Side-chain replacements in a minibinder for V-type ATP synthase subunit F

A tyrosine stood out among the leucines of one helix in the binding site, offering both an aromatic face and a hydrogen-bonding hydroxyl. It belonged to the target, V-type ATP synthase subunit F from Thermofilaceae. All structures and binding effects here were computed predictions, with no experimental measurement behind them.

Target sequence: MSVVAIGATETIDPLRLLGFEVIKVSEKPSQEEEEAIISKILESKVAMIEGEIYALISNRLSEVMAVMKEPPLLVVVPSSSKASTHRLEELYNKLSLAVGVRLKWVKRE

Starting binder sequence: QFLFEYLKVAIKPYGKKKTRKDSKKLAIAIYRAYIKYLEENADLDDPEERKEYEIDVEESRSQIIIIKLQ

Backbone model:
């Protein structure tokens, strides 16, 4: 089982002691860095991702994961308030797809 | 308080298991550890941190539901 942790902050560093493959990226990752972390996530079984990094790659991840038989299980941990509203909207969209119904979406700004 | 200590306790039982069901349990365990961390460490007297706390907990609970359905 491949378990990865991806982020820009020091929070993920100790996870190496728990068996995670830790992938540190800059806070503003290059396109090459983004492509590398997407590839790592798609290869994994469980991926723990800091929310600001997830926000940058979520659309591309969702496109590929939608056609996978067993996509990685994502654990997104918010690291700032700016990402939280966008992720809540995405969360409701994903829940709607998973349960086959449309949920009413409420924006918060 | 360090989020690492909460994760350490939550994920230790799952380190040797390899099935999809085991992966789901691990992902759920991580989210539950995160919720517990927030419950014990967020400054709910600060209105901005309280707002972030409420969003983060609701999101984490919803992700657990999504994982169970996968």
């Amino acid at each position: 089982m491949s378990v990865v942790a991806i982020g820009a902050t020091e929070t993920i560093d100790p996870l190496r002691l728990l068996g995670f493959e830790v992938i540190k990226v800059s806070e503003k990752p290059s396109q090459e860095e983004e492509e590398a972390i997407i590839s790592k996530i798609l290869e994994s079984k469980v991926a723990m991702i800091e929310g600001e990094i997830y926000a940058l790659i979520s659309n591309r991840l969702s496109e590929v994961m939608a056609v996978m038989k067993e996509p990685p299980l994502l654990v997104v941990v918010p690291s700032s308030s700016k990402a939280s509203t966008h992720r809540l909207e995405e969360l409701y969209n994903k829940l709607s797809l998973a349960v086959g119904v449309r949920l009413k979406w409420v924006k918060r700004e | 308080q360090f989020l690492f200590e909460y994760l350490k306790v939550a994920i230790k039982p799952y380190g040797k298991k390899k099935t999809r069901k085991d992966s789901k349990k691990l992902a759920i365990a991580i989210y539950r550890a995160y919720i517990k961390y927030l419950e014990e460490n967020a400054d709910l007297d600060d209105p901005e941190e309280r707002k972030e706390y409420e969003i983060d907990v609701e999101e984490s609970r919803s992700q657990i539901i999504i994982i169970k359905l996968q």

The 70-residue binder had three helices. The first lay against target Leu15 and Leu18, the second crossed the target strand from Leu73 to Val77, and the third followed the target helix bearing Leu91 and that tyrosine, Tyr92. Each candidate carried one replacement in the incumbent, the best binder so far.

The first candidate changed Glu58 to Asp in the binder's third helix, where the glutamate hydrogen-bonded to target Tyr92. In silico, its affinity was on par with the incumbent's. The shorter aspartate made no steady target contact, suggesting that the hydrogen bond contributed little. Glu58 stayed.

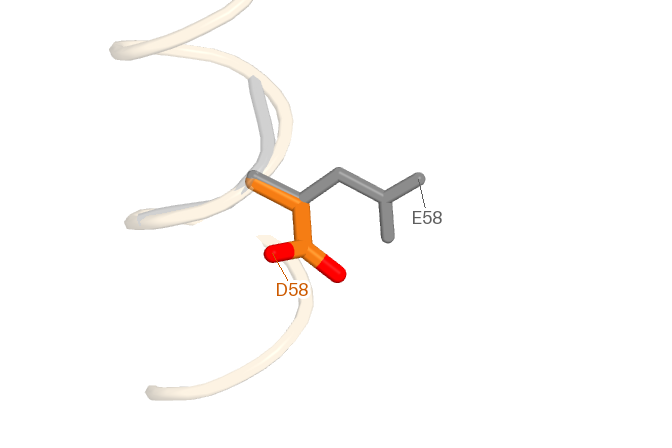
Glu58 to Asp, with the old binder overlaid on the new pose, the old side chain gray and the new orange; target residues, blue in close-ups, were too distant to draw. In every panel, a dashed line is a polar contact in that particular model; the description keeps to bonds found in a majority of the models.

Next came Glu48 to Leu, at a third-helix position with no lasting target contact. The replacement was predicted to leave affinity unaltered and was not kept. Leucine also found no partner, so its hydrophobic surface probably went unused.

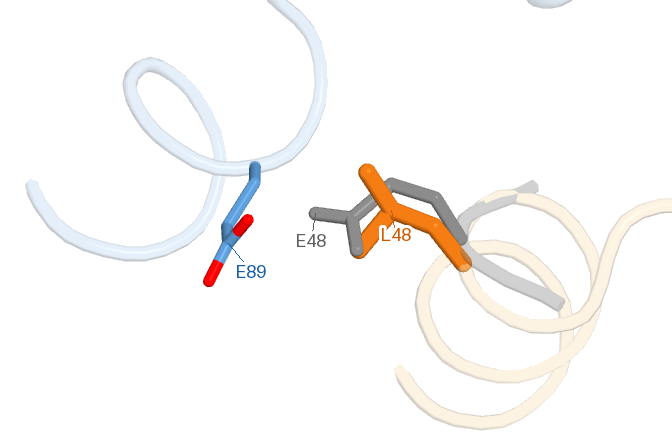
Glu48 to Leu, with the old binder overlaid on the new pose, near target Glu89.

Ser62 to Leu altered a third-helix residue that rested against target Leu91. On this prediction, binding became stronger, and the candidate became the incumbent. Leucine reached target Leu88 and Tyr92 as well as Leu91, probably filling a hydrophobic patch that the small, polar serine had covered poorly.

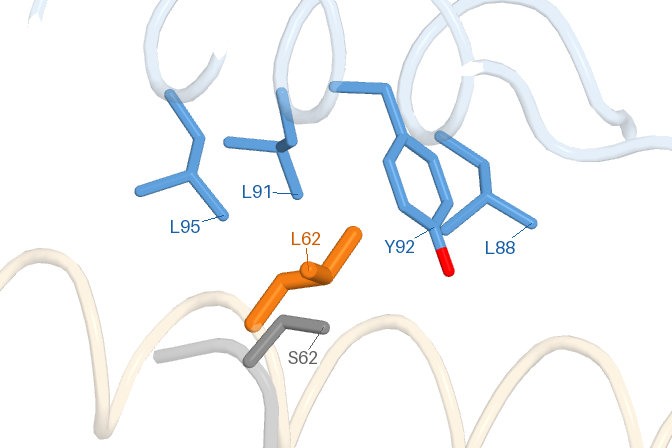
Ser62 to Leu, with target Leu88, Leu91, Tyr92 and Leu95.

Leu62 to Val then shortened the side chain lying on that patch. The modelled complex appeared as stable as the incumbent's. Valine held target Leu91 and Tyr92 but lost Leu88, which suggested that nonpolar contact with the first two was enough. Leu62 remained.

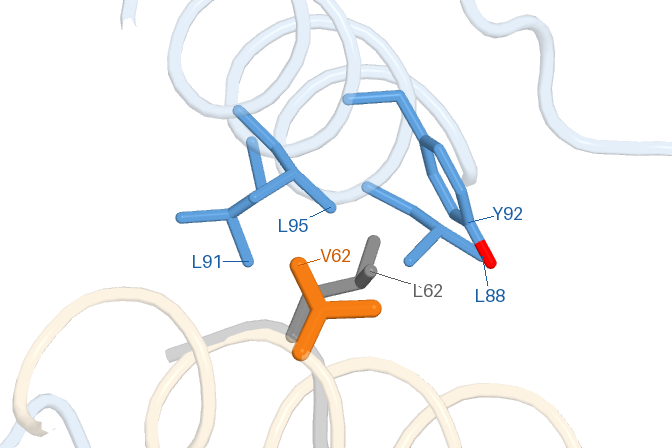
Leu62 to Val, with target Leu88, Leu91, Tyr92 and Leu95.

In the binder's second helix, Ala27 to Leu enlarged a residue that only grazed target Val46, Leu73 and Val75. Computed affinity fell far below the incumbent's. The binder could not be placed reliably, so no new contacts could be read. Most likely the helix sat too close to the target's strands to accommodate leucine.

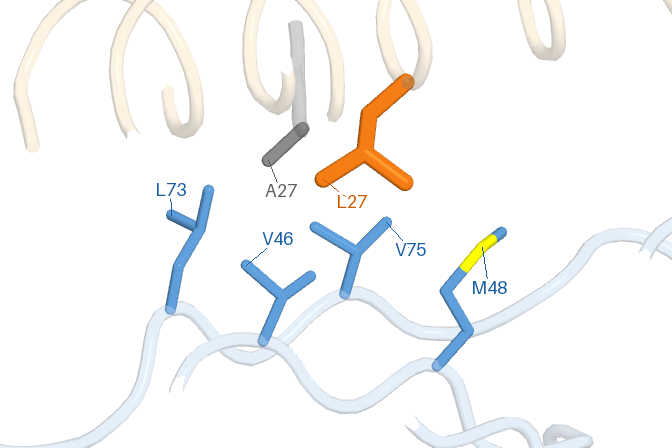
Ala27 to Leu, with target Val46, Met48, Leu73 and Val75.

Glu52 to Leu changed a third-helix residue touching Ala83 in a target loop. In silico, affinity was essentially unaffected, and Glu52 stayed. Leucine spread across target Ser81, Lys82 and Ala83, but this largely polar loop presumably offered little reward for a hydrophobic side chain.

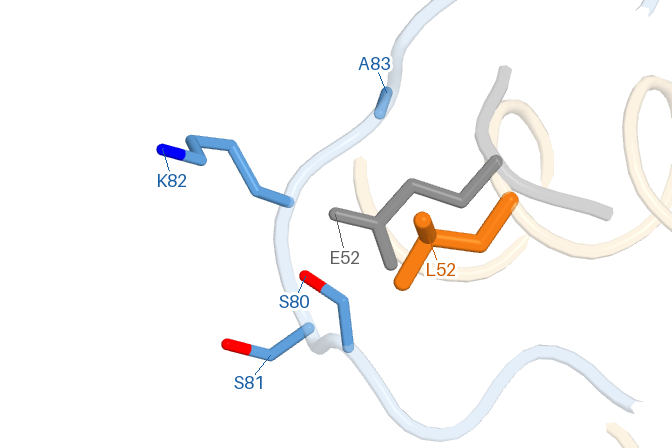
Glu52 to Leu, with target Ser80, Ser81, Lys82 and Ala83.

Tyr31 to Trp replaced a second-helix residue that lay on target Val75 and hydrogen-bonded to the backbone of Leu74 and Val76. The prediction was for weaker binding than the incumbent's. Tryptophan touched target Val75 and Val76 but made neither hydrogen bond. The tyrosine hydroxyl had probably satisfied the strand's backbone groups in a way the larger ring could not.

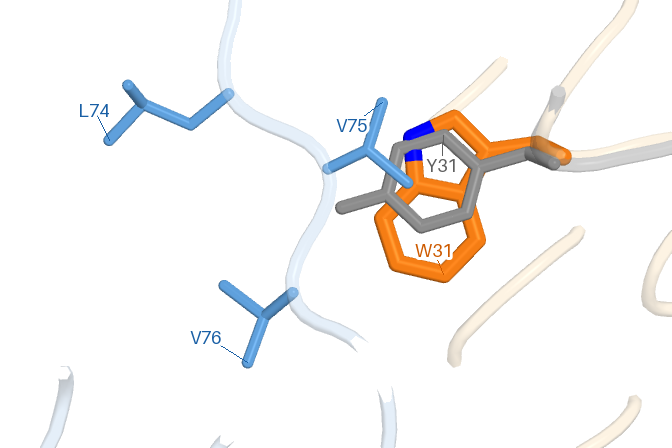
Tyr31 to Trp, with target Leu74, Val75 and Val76.

Glu58 to Phe revisited the binder glutamate, which now leaned on target Leu88 and Tyr92 while hydrogen-bonding to the latter. With this replacement, the modelled complex appeared less stable than the incumbent's. Phenylalanine kept both neighbours without the bond. Since aspartate had earlier given up that bond at no apparent cost, the ring's bulk or the missing negative charge seemed a likelier cause.

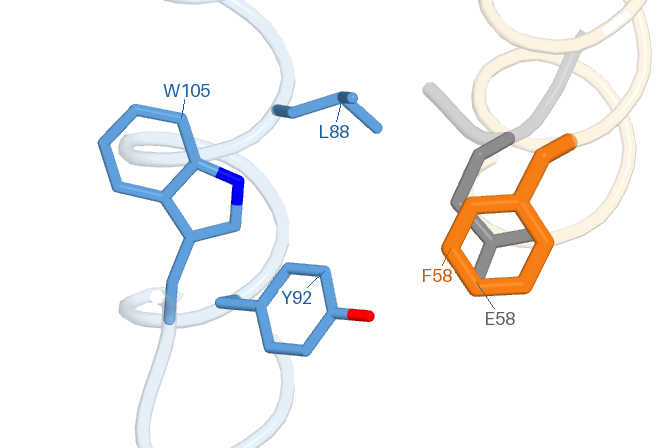
Glu58 to Phe, with target Leu88, Tyr92 and Trp105.

Lys17 to Pro fell in the loop between the binder's first two helices, where lysine had no consistent target partner. In silico, affinity improved, and this candidate became the incumbent. Proline settled against target Val3, and binder Ile30 picked up target Phe20. The added packing may have helped, as may a stiffer loop, since proline restricts the backbone.

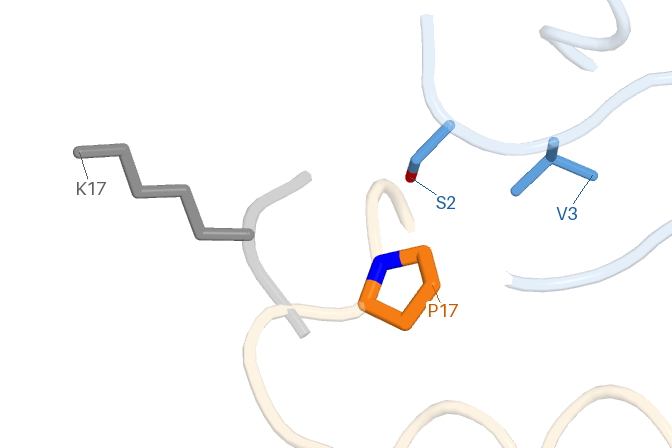
Lys17 to Pro, with the old binder overlaid on the new pose, beside target Ser2 and Val3.

Glu52 to Phe put a ring in place of the binder glutamate beside target Ala83. No change in affinity was predicted, and the incumbent stood. Phenylalanine met target Ser80 instead, apparently trading one modest loop contact for another.

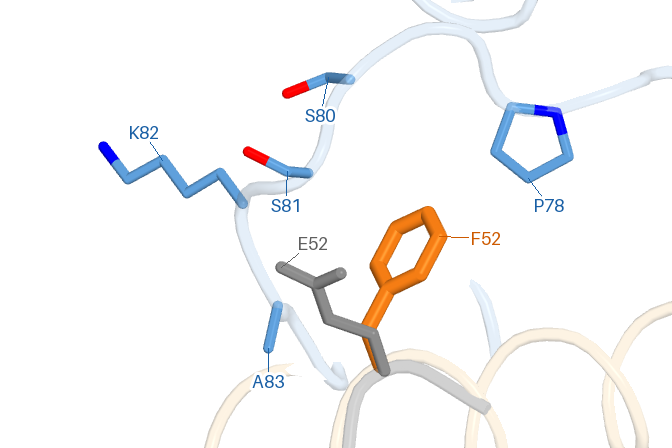
Glu52 to Phe, with target Pro78 and Ser80 through Ala83.

Glu52 to Asp shortened that same neighbour of target Ala83 while preserving its charge. On this prediction, binding was no different, so glutamate remained. Aspartate touched Ala83 and hydrogen-bonded to its backbone, a gain perhaps cancelled by the cost of displacing water.

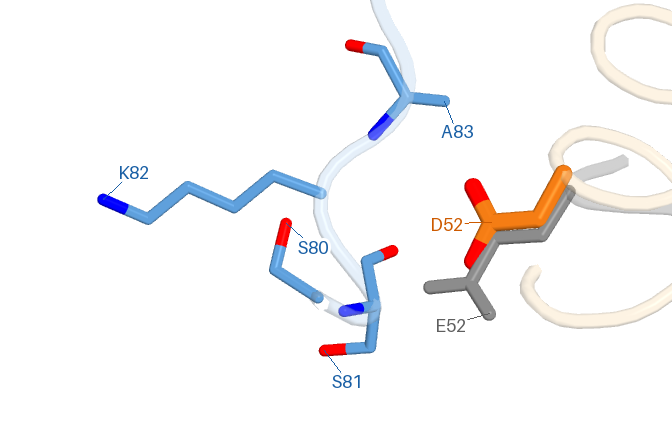
Glu52 to Asp, with target Ser80, Ser81, Lys82 and Ala83.

Gln63 to Leu changed a third-helix residue in contact with target Leu91. The computed complex looked less stable than the incumbent's. Leucine still touched Leu91, while binder Asp56 lost contact with target Pro78. These small changes did not clearly explain the result, though the position may have suited a polar amide.

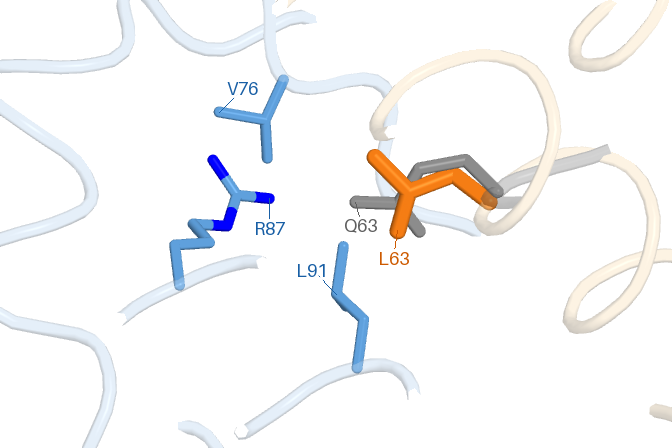
Gln63 to Leu, with target Val76, Arg87 and Leu91.

Glu59 to Gln removed the charge from a third-helix residue lying against target Arg87, Leu88 and Leu91. Predicted affinity matched that of the incumbent, which was retained. Glutamine kept the same partners, so the charge seemed dispensable even beside an arginine.

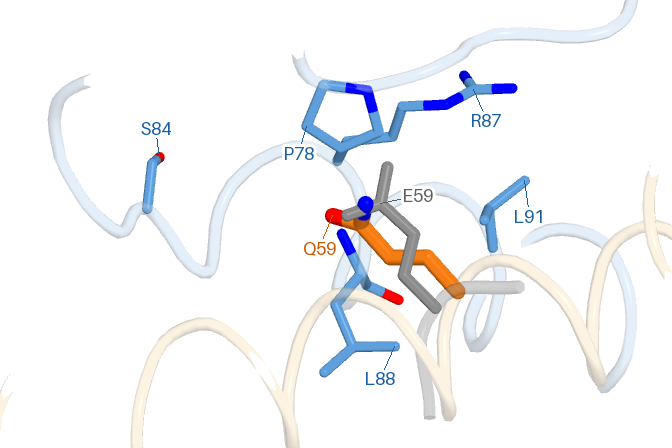
Glu59 to Gln, with target Pro78, Ser84, Arg87, Leu88 and Leu91.

Glu59 to Leu placed a nonpolar side chain among those same target residues. In silico, this too left affinity about level, and Glu59 stayed. Leucine touched target Ser84, Arg87 and Leu88, while binder Gln63 left target Leu91 and hydrogen-bonded to Arg87. Gains and losses plausibly balanced.

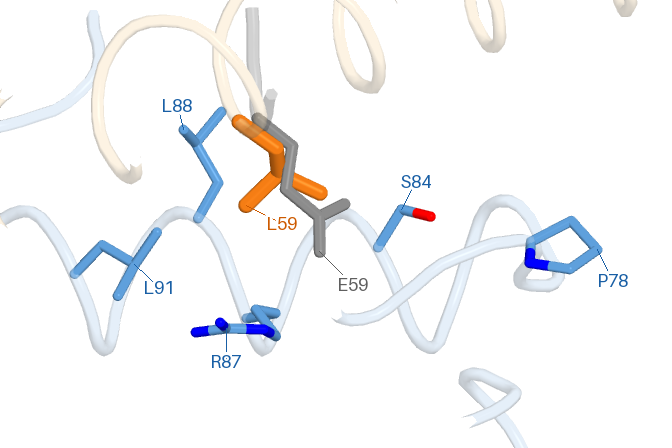
Glu59 to Leu, with target Pro78, Ser84, Arg87, Leu88 and Leu91.

Leu26 to Arg changed a second-helix residue that sat against target Val3. Binding was predicted to be weaker than the incumbent's. Arginine only brushed target Val3 and Val46, and binder Lys51 came near the like-charged target Lys107. A charged group was probably a poor substitute for leucine beside these valines.

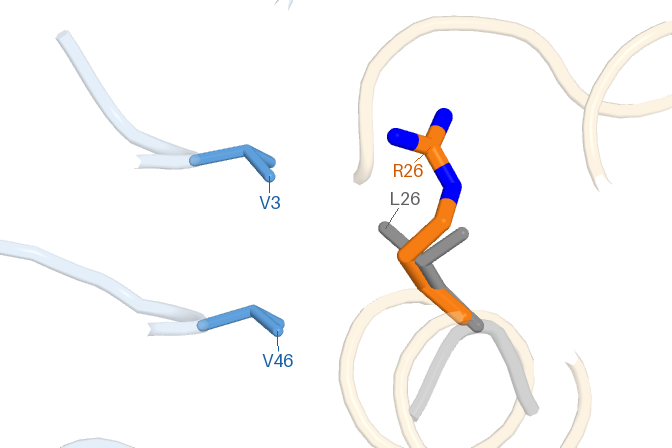
Leu26 to Arg, with target Val3 and Val46.

Tyr34 to Ile replaced a second-helix ring that covered target Val77 and Pro78. Carrying it, the modelled complex appeared more stable, and the candidate became the incumbent. Isoleucine touched only Pro78, but binder Phe4 and Leu7 gained target Leu15, and binder Tyr31 packed against target Leu74. Although some other contacts lapsed, including that of binder Leu26 with target Val3, the smaller side chain may have let the helices seat better.

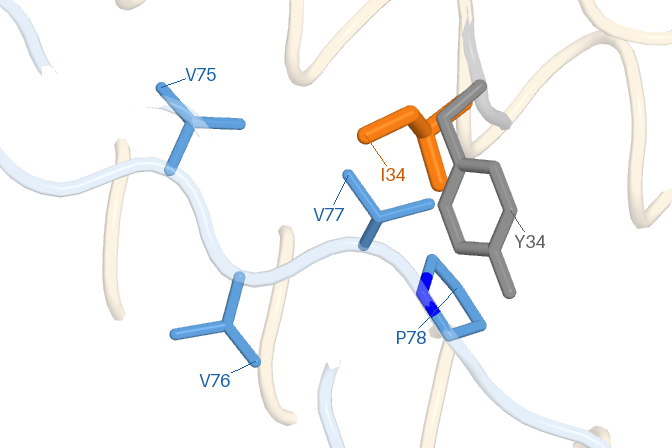
Tyr34 to Ile, with target Val75, Val76, Val77 and Pro78.

That candidate was the best overall. It combined Ser62 to Leu, Lys17 to Pro and Tyr34 to Ile, had a confidently modelled interface, and ranked far above the start in predicted binding.

Final binder sequence: QFLFEYLKVAIKPYGKPKTRKDSKKLAIAIYRAIIKYLEENADLDDPEERKEYEIDVEESRLQIIIIKLQ

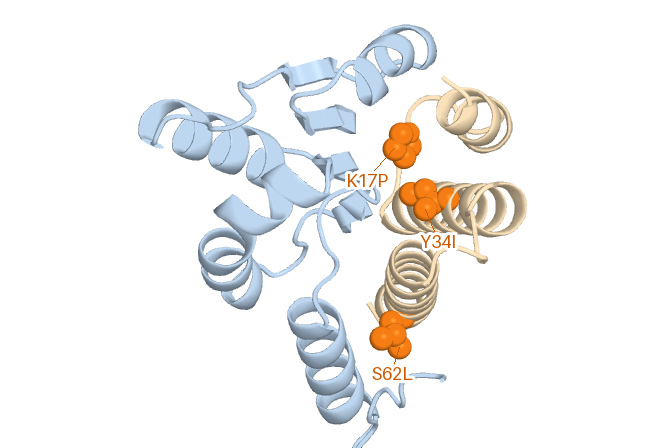
The whole final complex, with the target pale blue, the binder pale orange and the side chains that differed from the start as orange spheres.

Against this target, the predictions favored closely fitted hydrophobic packing around a polar anchor, binder Tyr31, whose hydroxyl met the backbone of the target strand. They preferred leucine or valine at binder position 62 against target Leu91 and Tyr92, proline at 17 beside target Val3, and isoleucine at 34 over target Pro78. Binder Phe4, Leu7 and Ile11 covered the target patch around Leu15 and Leu18, though they were never varied.

The predictions also favored keeping the binder's position 27 small, 26 nonpolar, 58 acidic and 63 a glutamine, while 48, 52 and 59 tolerated everything tried. The replacements to avoid were arginine at 26, tryptophan at 31, phenylalanine at 58, leucine at 63 and, above all, the added bulk of leucine at 27.